# Varying a minibinder against a Cytophagales response regulator receiver domain

Our target was a response regulator receiver domain-containing protein from Cytophagales.

Target sequence: MKSSGLTCIVDDNPDFRILIHHFFTQSCPQHSILLFASGQALLDALPQMSPPPSLILLDRHMPGLDGHQTLELLKQHPIYKRIPVVMISAQASRKEIDGCYESGVNSFLSKNPDFTSLQEALSTVCRYWLDLNLIPSAL

Starting minibinder: SPREREVRKLDKKAKKYVKETKEYHEEVEEGDVGDAKKALKKMKKLLKKEKRLYNLAKRKGYKKLAKKLKYKVKLIEALVEDVKDLIAEMEQ

The predicted pose of the binder on its target:
Amino acid sequence: MKSSGLTCIVDDNPDFRILIHHFFTQSCPQHSILLFASGQALLDALPQMSPPPSLILLDRHMPGLDGHQTLELLKQHPIYKRIPVVMISAQASRKEIDGCYESGVNSFLSKNPDFTSLQEALSTVCRYWLDLNLIPSAL
Amino acid sequence: SPREREVRKLDKKAKKYVKETKEYHEEVEEGDVGDAKKALKKMKKLLKKEKRLYNLAKRKGYKKLAKKLKYKVKLIEALVEDVKDLIAEMEQ
Repeated sequence: MKSSGLTCIVDDNPDFRILIHHFFTQSCPQHSILLFASGQALLDALPQMSPPPSLILLDRHMPGLDGHQTLELLKQHPIYKRIPVVMISAQASRKEIDGCYESGVNSFLSKNPDFTSLQEALSTVCRYWLDLNLIPSAL
Repeated sequence: SPREREVRKLDKKAKKYVKETKEYHEEVEEGDVGDAKKALKKMKKLLKKEKRLYNLAKRKGYKKLAKKLKYKVKLIEALVEDVKDLIAEMEQ
């Protein structure tokens, strides 16, 4: 049996966190998740995670420390820069998407598909990033 | 306009059903299996009511409202499934 991977999900909308939790546990029951209401909450929790998460799903638009700012802090960190970050956004301009790729985001997804499309997108994210993707060794 | 008033009225009802469902879901996390079964019955009634609002919005062509209500129906379904799973574990 393959080892369980930890996914951290950051989104300030409590209803969306309920839906994501539900879809993830249905699609990826062998993997675990932790849910965060803000980028700062994720950043505060990361030092206590050993090993670091295998994947971060990050909402782009959040109050205070937003998703792009959170991405930048992750990618500037000598250890956390290796963690795949998938940005999820309800709406994003071409400029916003390009900026996130310049900052090192690994993937960028639309949050606004219908719920069948959202569940399918999460299943694909789990299969690729957690089951197929090979991550670097821990430092 | 009469259409805008109807949309606001339906949206308010849909928000109320979600709020009530969350309240029952929270009660389940602190109760016994009997409380969970009673809450589940009430949550299933709220799900039927939300689905009726969704179907009405679709039939009336209220596209933005229908999209919001589809989201709310899925949210209530997720909460119902959580309670079903909890009951199954309590009965093991």

All structures and binding effects here were computed rather than measured, and they may be mistaken.

## Round 1: Y71L+A78M

Y71L+A78M was expected to weaken binding. On the binder's third helix, Tyr71 had rested against the target's Asp15, Leu19 and Phe115 and hydrogen-bonded to its Phe16 backbone, while Ala78 lay against target His22. The variant could not be placed reliably. Leucine lacks both ring and hydroxyl, though the bulkier methionine may have shared the blame. The starting design remained the parent sequence, the one on which the next variant was built.

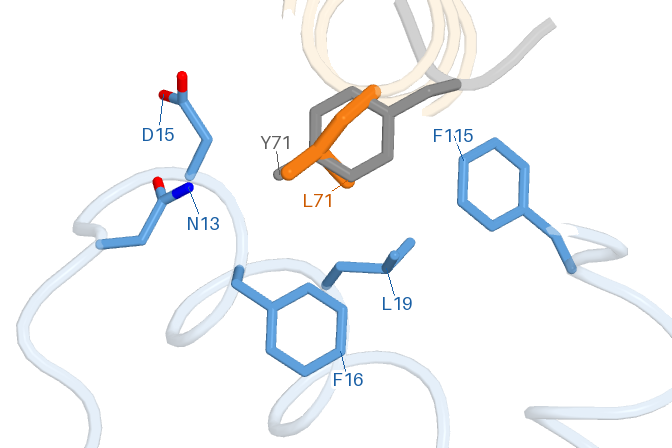
Y71L near target Asp15, Phe16, Leu19 and Phe115, with the old side chain gray, the new one orange and target residues blue. Only one of the repeated predictions is pictured each time, with dashes for its possible hydrogen bonds; a bond that most other predictions lack is treated as absent in the text.

## Round 2: K67S+L75K

The binder bearing K67S+L75K was predicted to stick to the target far worse than the parent sequence. Binder Lys67 had no steady partner, but Leu75 had leaned on target Asp15 and Ile18. No convincing arrangement emerged for the variant, and the likelier cause was a charged lysine where leucine had covered a nonpolar side chain.

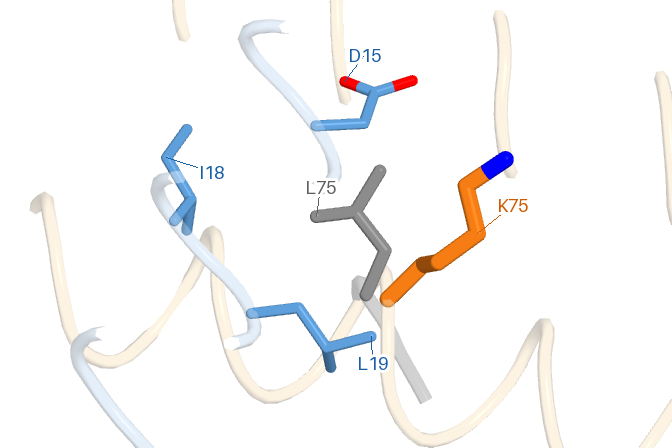
L75K beside target Asp15, Ile18 and Leu19.

## Round 3: K70S+K74H

Note that K70S+K74H was expected to strengthen the complex greatly. Binder Lys70 had only grazed target Phe115, whereas Ser70 hydrogen-bonded to its backbone. His74 lay against that same phenylalanine, as Lys74 had. Nearby, binder Tyr71 gave up target Asp15 and gained Asp114 and Leu118.

A short hydroxyl side chain and a compact ring plausibly fitted around target Phe115 better than two long lysines, although we could not divide the credit. This variant became the parent sequence.

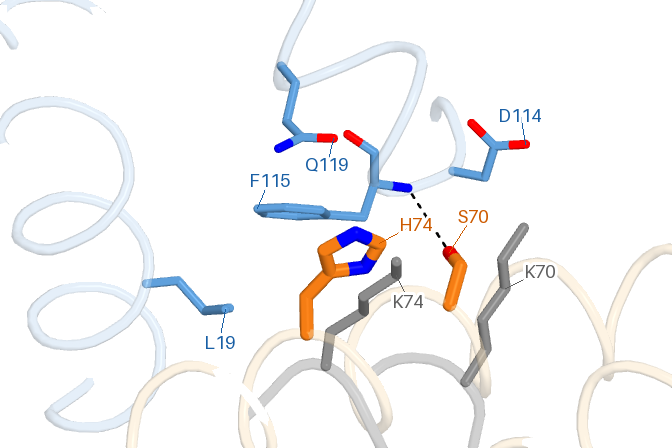
K70S+K74H with target Leu19, Asp114, Phe115 and Gln119.

## Round 4: A78N+L79E

A78N+L79E was expected to weaken binding severely. Binder Ala78 had met target His22, and Leu79 had met target Ile18. With both positions polar, the binder found no dependable placement. Glutamate beside an isoleucine seemed especially costly, since it would shed water without gaining an opposite charge.

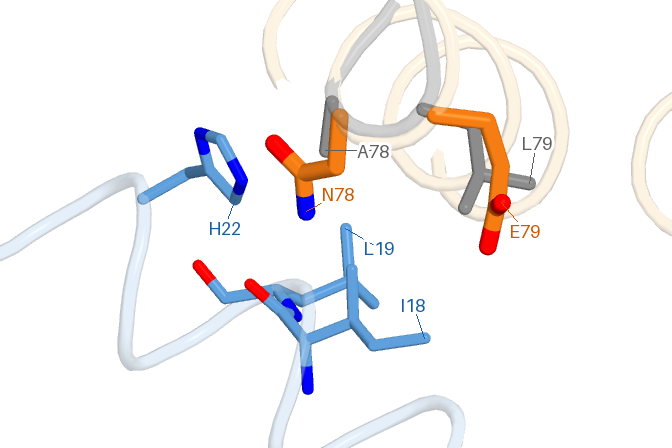
A78N+L79E laid onto the parent sequence's pose, near target Ile18, Leu19 and His22.

## Round 5: A78I+D82S

With A78I+D82S, the binder was predicted to hold the target less well than the parent sequence. Ile78 kept alanine's contact with target His22 and also reached target Leu19, but binder Leu75 lost that same leucine. Neither aspartate nor serine at binder position 82 had a lasting partner. So the larger side chain may simply have displaced a useful neighbor.

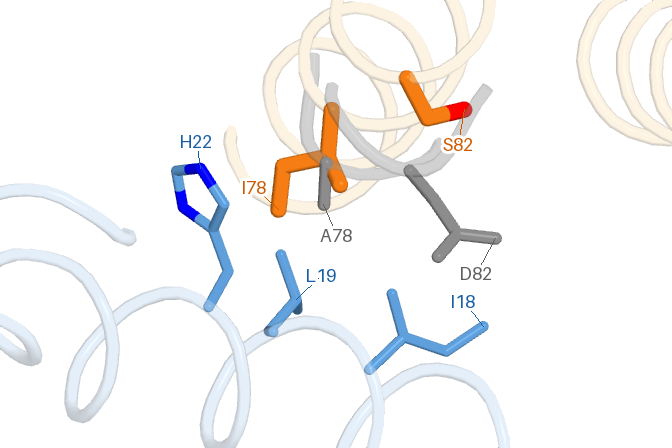
A78I+D82S with target Ile18, Leu19 and His22.

## Round 6: Y71T+L75F

Y71T+L75F was expected to leave the complex much weaker. Consider how much these two binder residues had covered: Tyr71 touched target Phe16, Leu19, Asp114, Phe115 and Leu118, and Leu75 touched target Asp15, Ile18 and Leu19. The variant's position was uncertain. Threonine was probably too short to span that largely hydrophobic patch, and phenylalanine may have crowded the space next door.

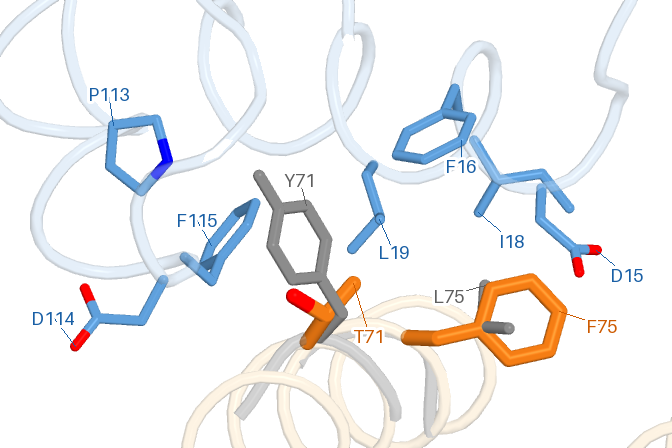
Y71T+L75F overlaid on the parent sequence's pose, near target Phe16, Ile18, Leu19 and Phe115.

## Round 7: K22N

K22N was expected to weaken binding sharply. Lys22, on the binder's first helix, had formed a salt bridge with target Asp15, and with asparagine there the model offered no trustworthy complex. Because this replacement came alone, we could reasonably infer that lysine's charge and reach mattered, as asparagine is neutral and shorter.

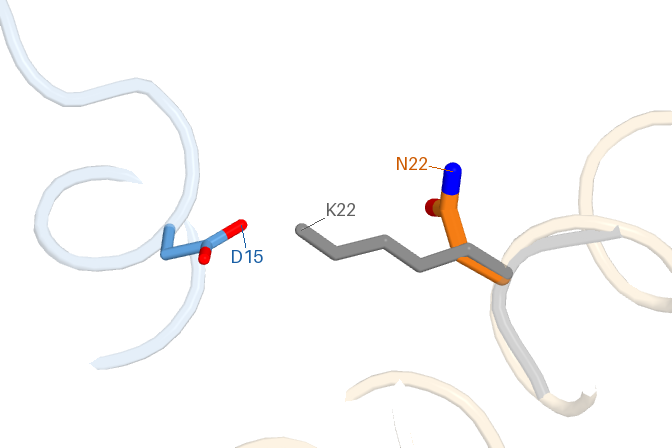
K22N laid onto the parent sequence's pose, opposite target Asp15.

## Round 8: Y71K+E81K

The binder bearing Y71K+E81K was predicted to stick far worse than the parent sequence. Lys71 touched Pro113 and Phe115 of the target but missed Phe16, Leu19, Asp114 and Leu118, all of which tyrosine had reached. Lys81 stayed against target His22, as glutamate had. That pointed toward the lost ring, though the charge reversal could also have contributed.

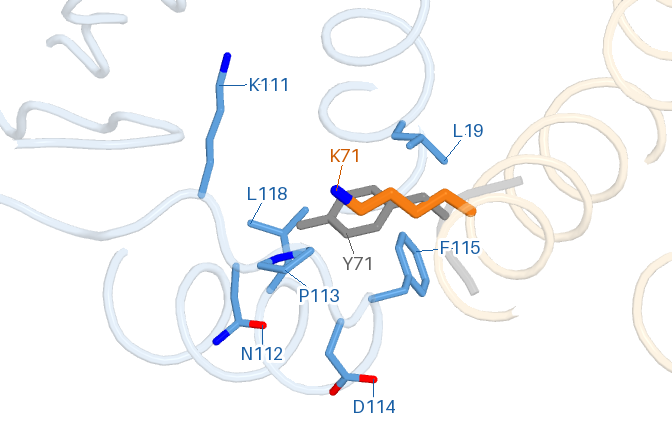
Y71K among target Leu19, Pro113, Asp114, Phe115 and Leu118.

## Round 9: K67N+Y71H

Note that K67N+Y71H was expected to weaken the complex. Binder Lys67 had by now been resting on Asp114 in a target loop, and Asn67 met the adjacent Pro113 instead. His71 hydrogen-bonded to that proline's backbone, but of tyrosine's partners it kept only target Phe115. Apparently the new bond did not repay the hydrophobic coverage lost with a smaller, more polar ring.

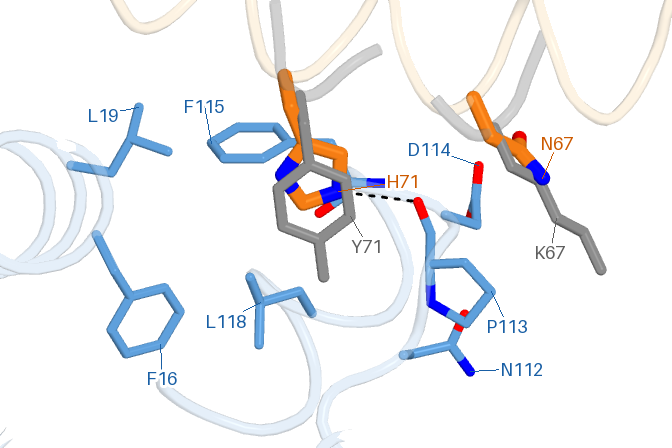
K67N+Y71H near target Leu19, Pro113, Asp114 and Phe115.

## Round 10: Y71P

Y71P was expected to weaken binding drastically. The broad contact of binder Tyr71, from target Phe16 across to Leu118, gave way to an unresolved interface. Proline could have done two kinds of damage here, removing the aromatic side chain and interrupting the backbone hydrogen bonds of the binder's third helix.

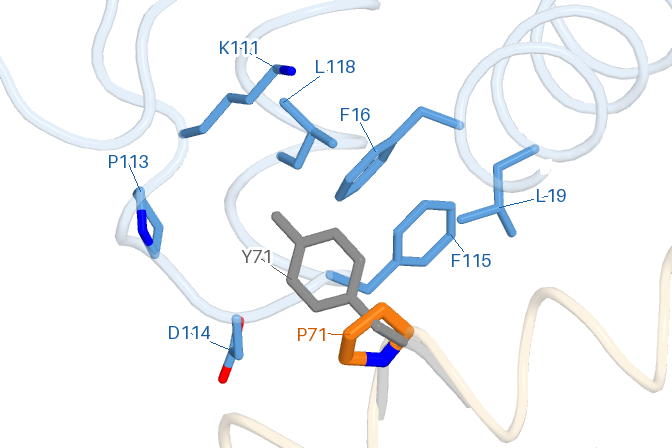
Y71P superimposed on the parent sequence's pose, with target Phe16, Leu19, Phe115 and Leu118.

## Round 11: Y71S+L75P

Carrying Y71S+L75P, the binder was predicted to grip the target far less well than the parent sequence. Tyr71 and Leu75 had together covered the target's Phe16, Ile18, Leu19 and Phe115, among others, and without them no clear binding mode appeared. Serine offers little nonpolar surface, and proline may have distorted the helix as well.

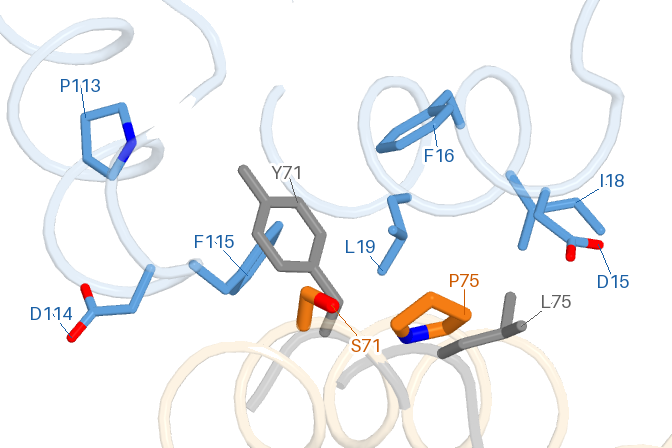
Y71S+L75P laid onto the parent sequence's pose, near target Phe16, Ile18, Leu19 and Phe115.

## Round 12: Y71F+L79I

Y71F+L79I was expected to give a weaker complex. Phe71 kept target Phe16 and Leu19 and picked up Asp15, but lost the target's Asp114, Phe115 and Leu118. Ile79 no longer held target Ile18 as leucine had. Even these conservative replacements altered the fit, which suggested that tyrosine's hydroxyl, leucine's shape or both were useful.

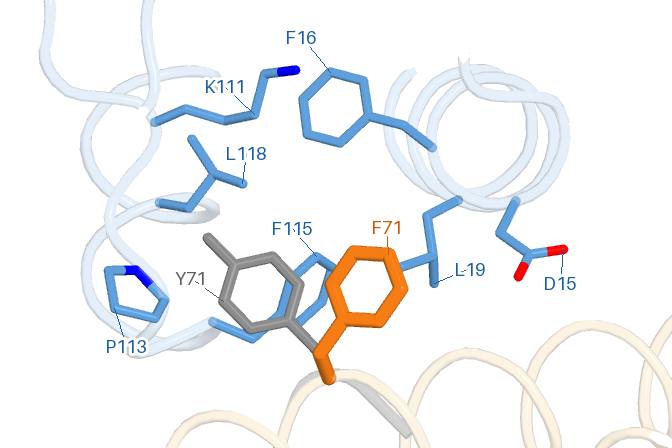
Y71F with target Asp15, Phe16, Leu19, Phe115 and Leu118.

## Round 13: K67G

K67G was expected to improve binding. Binder Lys67 had lain against target Asp114, while Gly67 merely brushed that residue and Pro113. Why would removing a lysine beside an aspartate help? The contacts did not explain it, although one possibility was that the target loop gained room. The variant became the parent sequence, now carrying K67G+K70S+K74H.

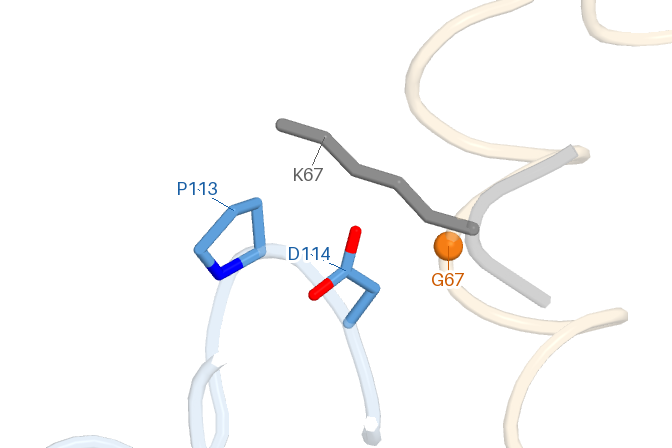
K67G beside target Pro113 and Asp114.

## Round 14: Y71H+H74I

The binder bearing Y71H+H74I was predicted to stick far worse than the new parent sequence. In that parent, Tyr71 had a hydrogen bond to the backbone of target Lys111 on top of its broad packing, and His74 touched target Phe115 while hydrogen-bonding to target Gln119. The variant could not be positioned with any assurance. Histidine probably covered less than tyrosine, and isoleucine's side chain cannot hydrogen-bond at all.

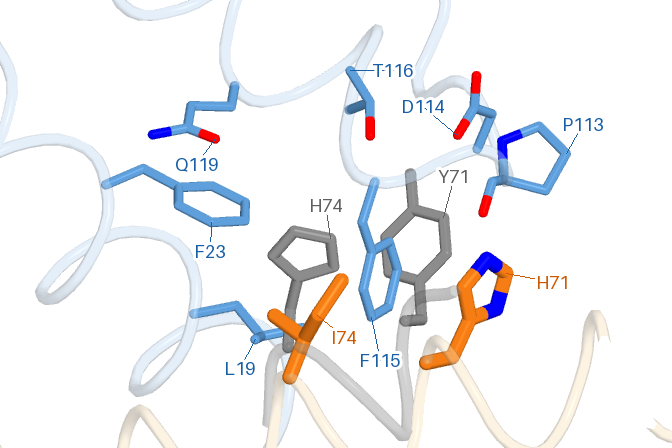
Y71H+H74I near target Leu19, Asp114, Phe115 and Gln119.

## Round 15: G67L+Y71K

Note that G67L+Y71K was expected to weaken the complex greatly. Leu67, like glycine, made only glancing contact with target Asp114. Lys71 retained just target Leu19 from tyrosine's partners, and binder Ser70 lost its bond to the backbone of target Phe115. Losing the ring, perhaps along with the added bulk at 67, seemed to have unsettled a neighbor too.

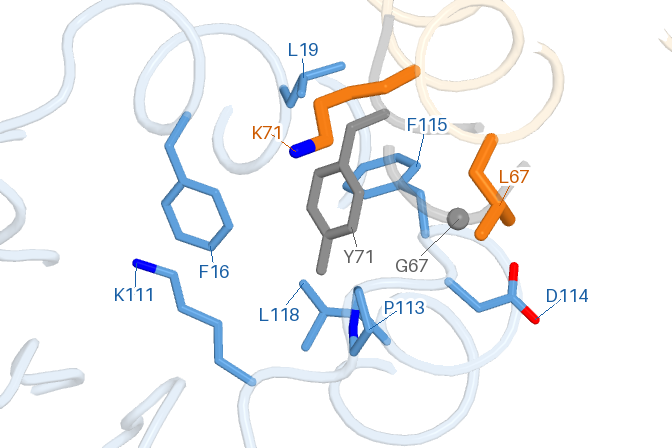
G67L+Y71K with target Leu19, Lys111, Asp114 and Phe115.

## Round 16: L75R+E81D

L75R+E81D was expected to weaken binding severely. Binder Leu75 had sat against target Asp15, Ile18 and Leu19, and Glu81 against target His22, but the variant had no well-defined place on the target. As with lysine earlier, a positive charge at 75 probably suited the two nonpolar partners poorly, despite the nearby aspartate.

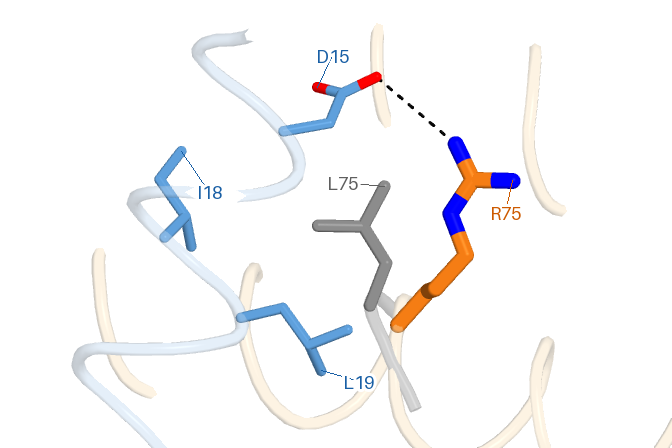
L75R facing target Asp15, Ile18 and Leu19.

## Round 17: H74R+A78V

With H74R+A78V, the binder was predicted to stick about as well as the parent sequence. Arg74 kept target Phe115, added Leu19, and hydrogen-bonded to the target's His22 instead of its Gln119. Val78 met that histidine as alanine had, and binder Glu81 switched from leaning on it to hydrogen-bonding with it. Gains and losses apparently balanced, and neither replacement was carried forward.

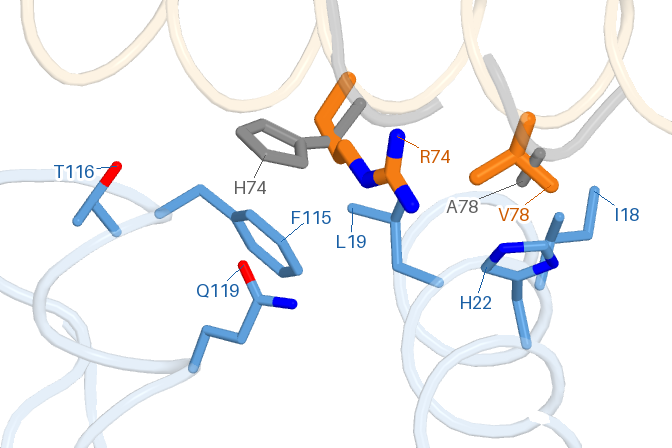
H74R+A78V among target Leu19, His22, Phe115 and Gln119.

## Round 18: E81D+D82Q

E81D+D82Q was expected to strengthen the complex. Binder Glu81 had simply rested against target His22, whereas Asp81 also hydrogen-bonded to it. Gln82 skimmed target Ile18, where Asp82 had lacked a steady contact. Farther along the helix, binder Ser70 gained a hydrogen bond to target Asp114, and binder Tyr71 added target Pro113 and moved its hydrogen bond from the backbone of target Lys111 to that of Asn112.

The shorter acid may have let the helix seat more snugly, but neither replacement was tested alone. Its presence here also made Arg75 the likelier culprit in round 16. This variant became the parent sequence.

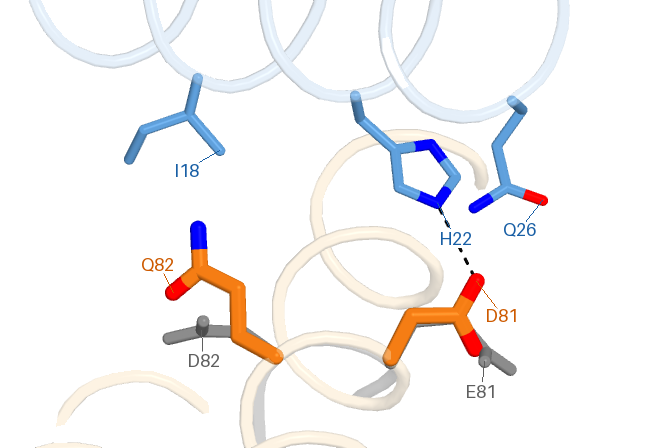
E81D+D82Q with target Ile18, His22 and Gln26.

## Round 19: Y71P+H74K

Y71P+H74K was expected to weaken binding sharply. Pro71 and Lys74 each touched only target Phe115. Gone were tyrosine's wider packing and its bond to the target's Asn112 backbone, histidine's bond to target Gln119, and the bonds from binder Ser70 to target Asp114 and Phe115. Proline had been very damaging alone, so it probably explained much of this loss.

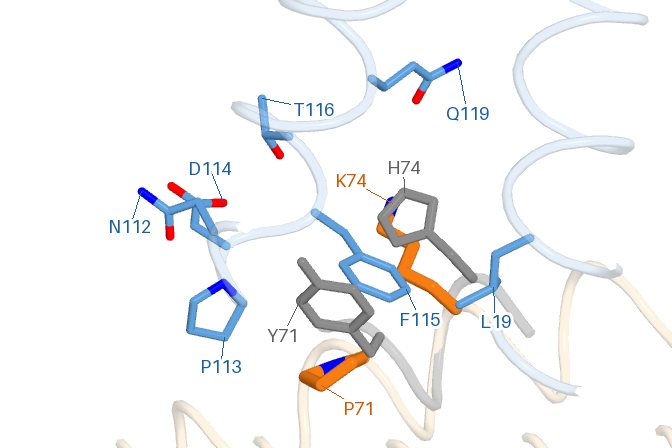
Y71P+H74K near target Asn112, Asp114, Phe115 and Gln119.

## The design bearing K67G+K70S+K74H+E81D+D82Q

The best design overall came from round 18. It was predicted to bind far better than the start, and its interface was modelled with confidence.

Final sequence: SPREREVRKLDKKAKKYVKETKEYHEEVEEGDVGDAKKALKKMKKLLKKEKRLYNLAKRKGYKKLAGKLSYKVHLIEALVDQVKDLIAEMEQ

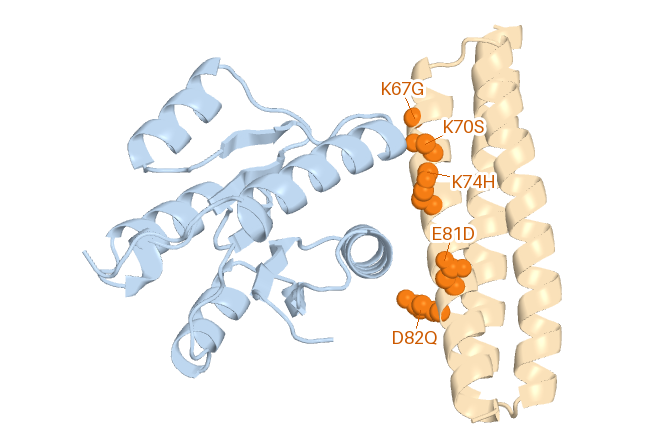
The whole final complex, with the target pale blue, the binder pale orange and the side chains that differ from the start as orange spheres.

So what did this target want from a binder? Above all, the predictions favored tyrosine at binder position 71, spanning target Phe16, Leu19, Phe115 and Leu118 and hydrogen-bonding to the loop backbone. Every variant without it fared worse, although only proline was tested alone. They also favored leucines at 75 and 79 over the hydrophobic surface around target Ile18, and lysine at 22 opposite target Asp15.

Around that center, the predictions favored compact residues: glycine at 67 beside the target loop, serine at 70 bonding to target Asp114 and Phe115, and histidine at 74 reaching target Phe115 and Gln119. Against target His22, they favored alanine at 78 and aspartate at 81, the latter accompanied by glutamine at 82. Arginine at 74 paired with valine at 78 was tolerated.

The things to avoid, as far as these predictions could separate them, were charges at 75 or 79, proline in the binding helix, removal of the salt bridge from Lys22, and any replacement of Tyr71.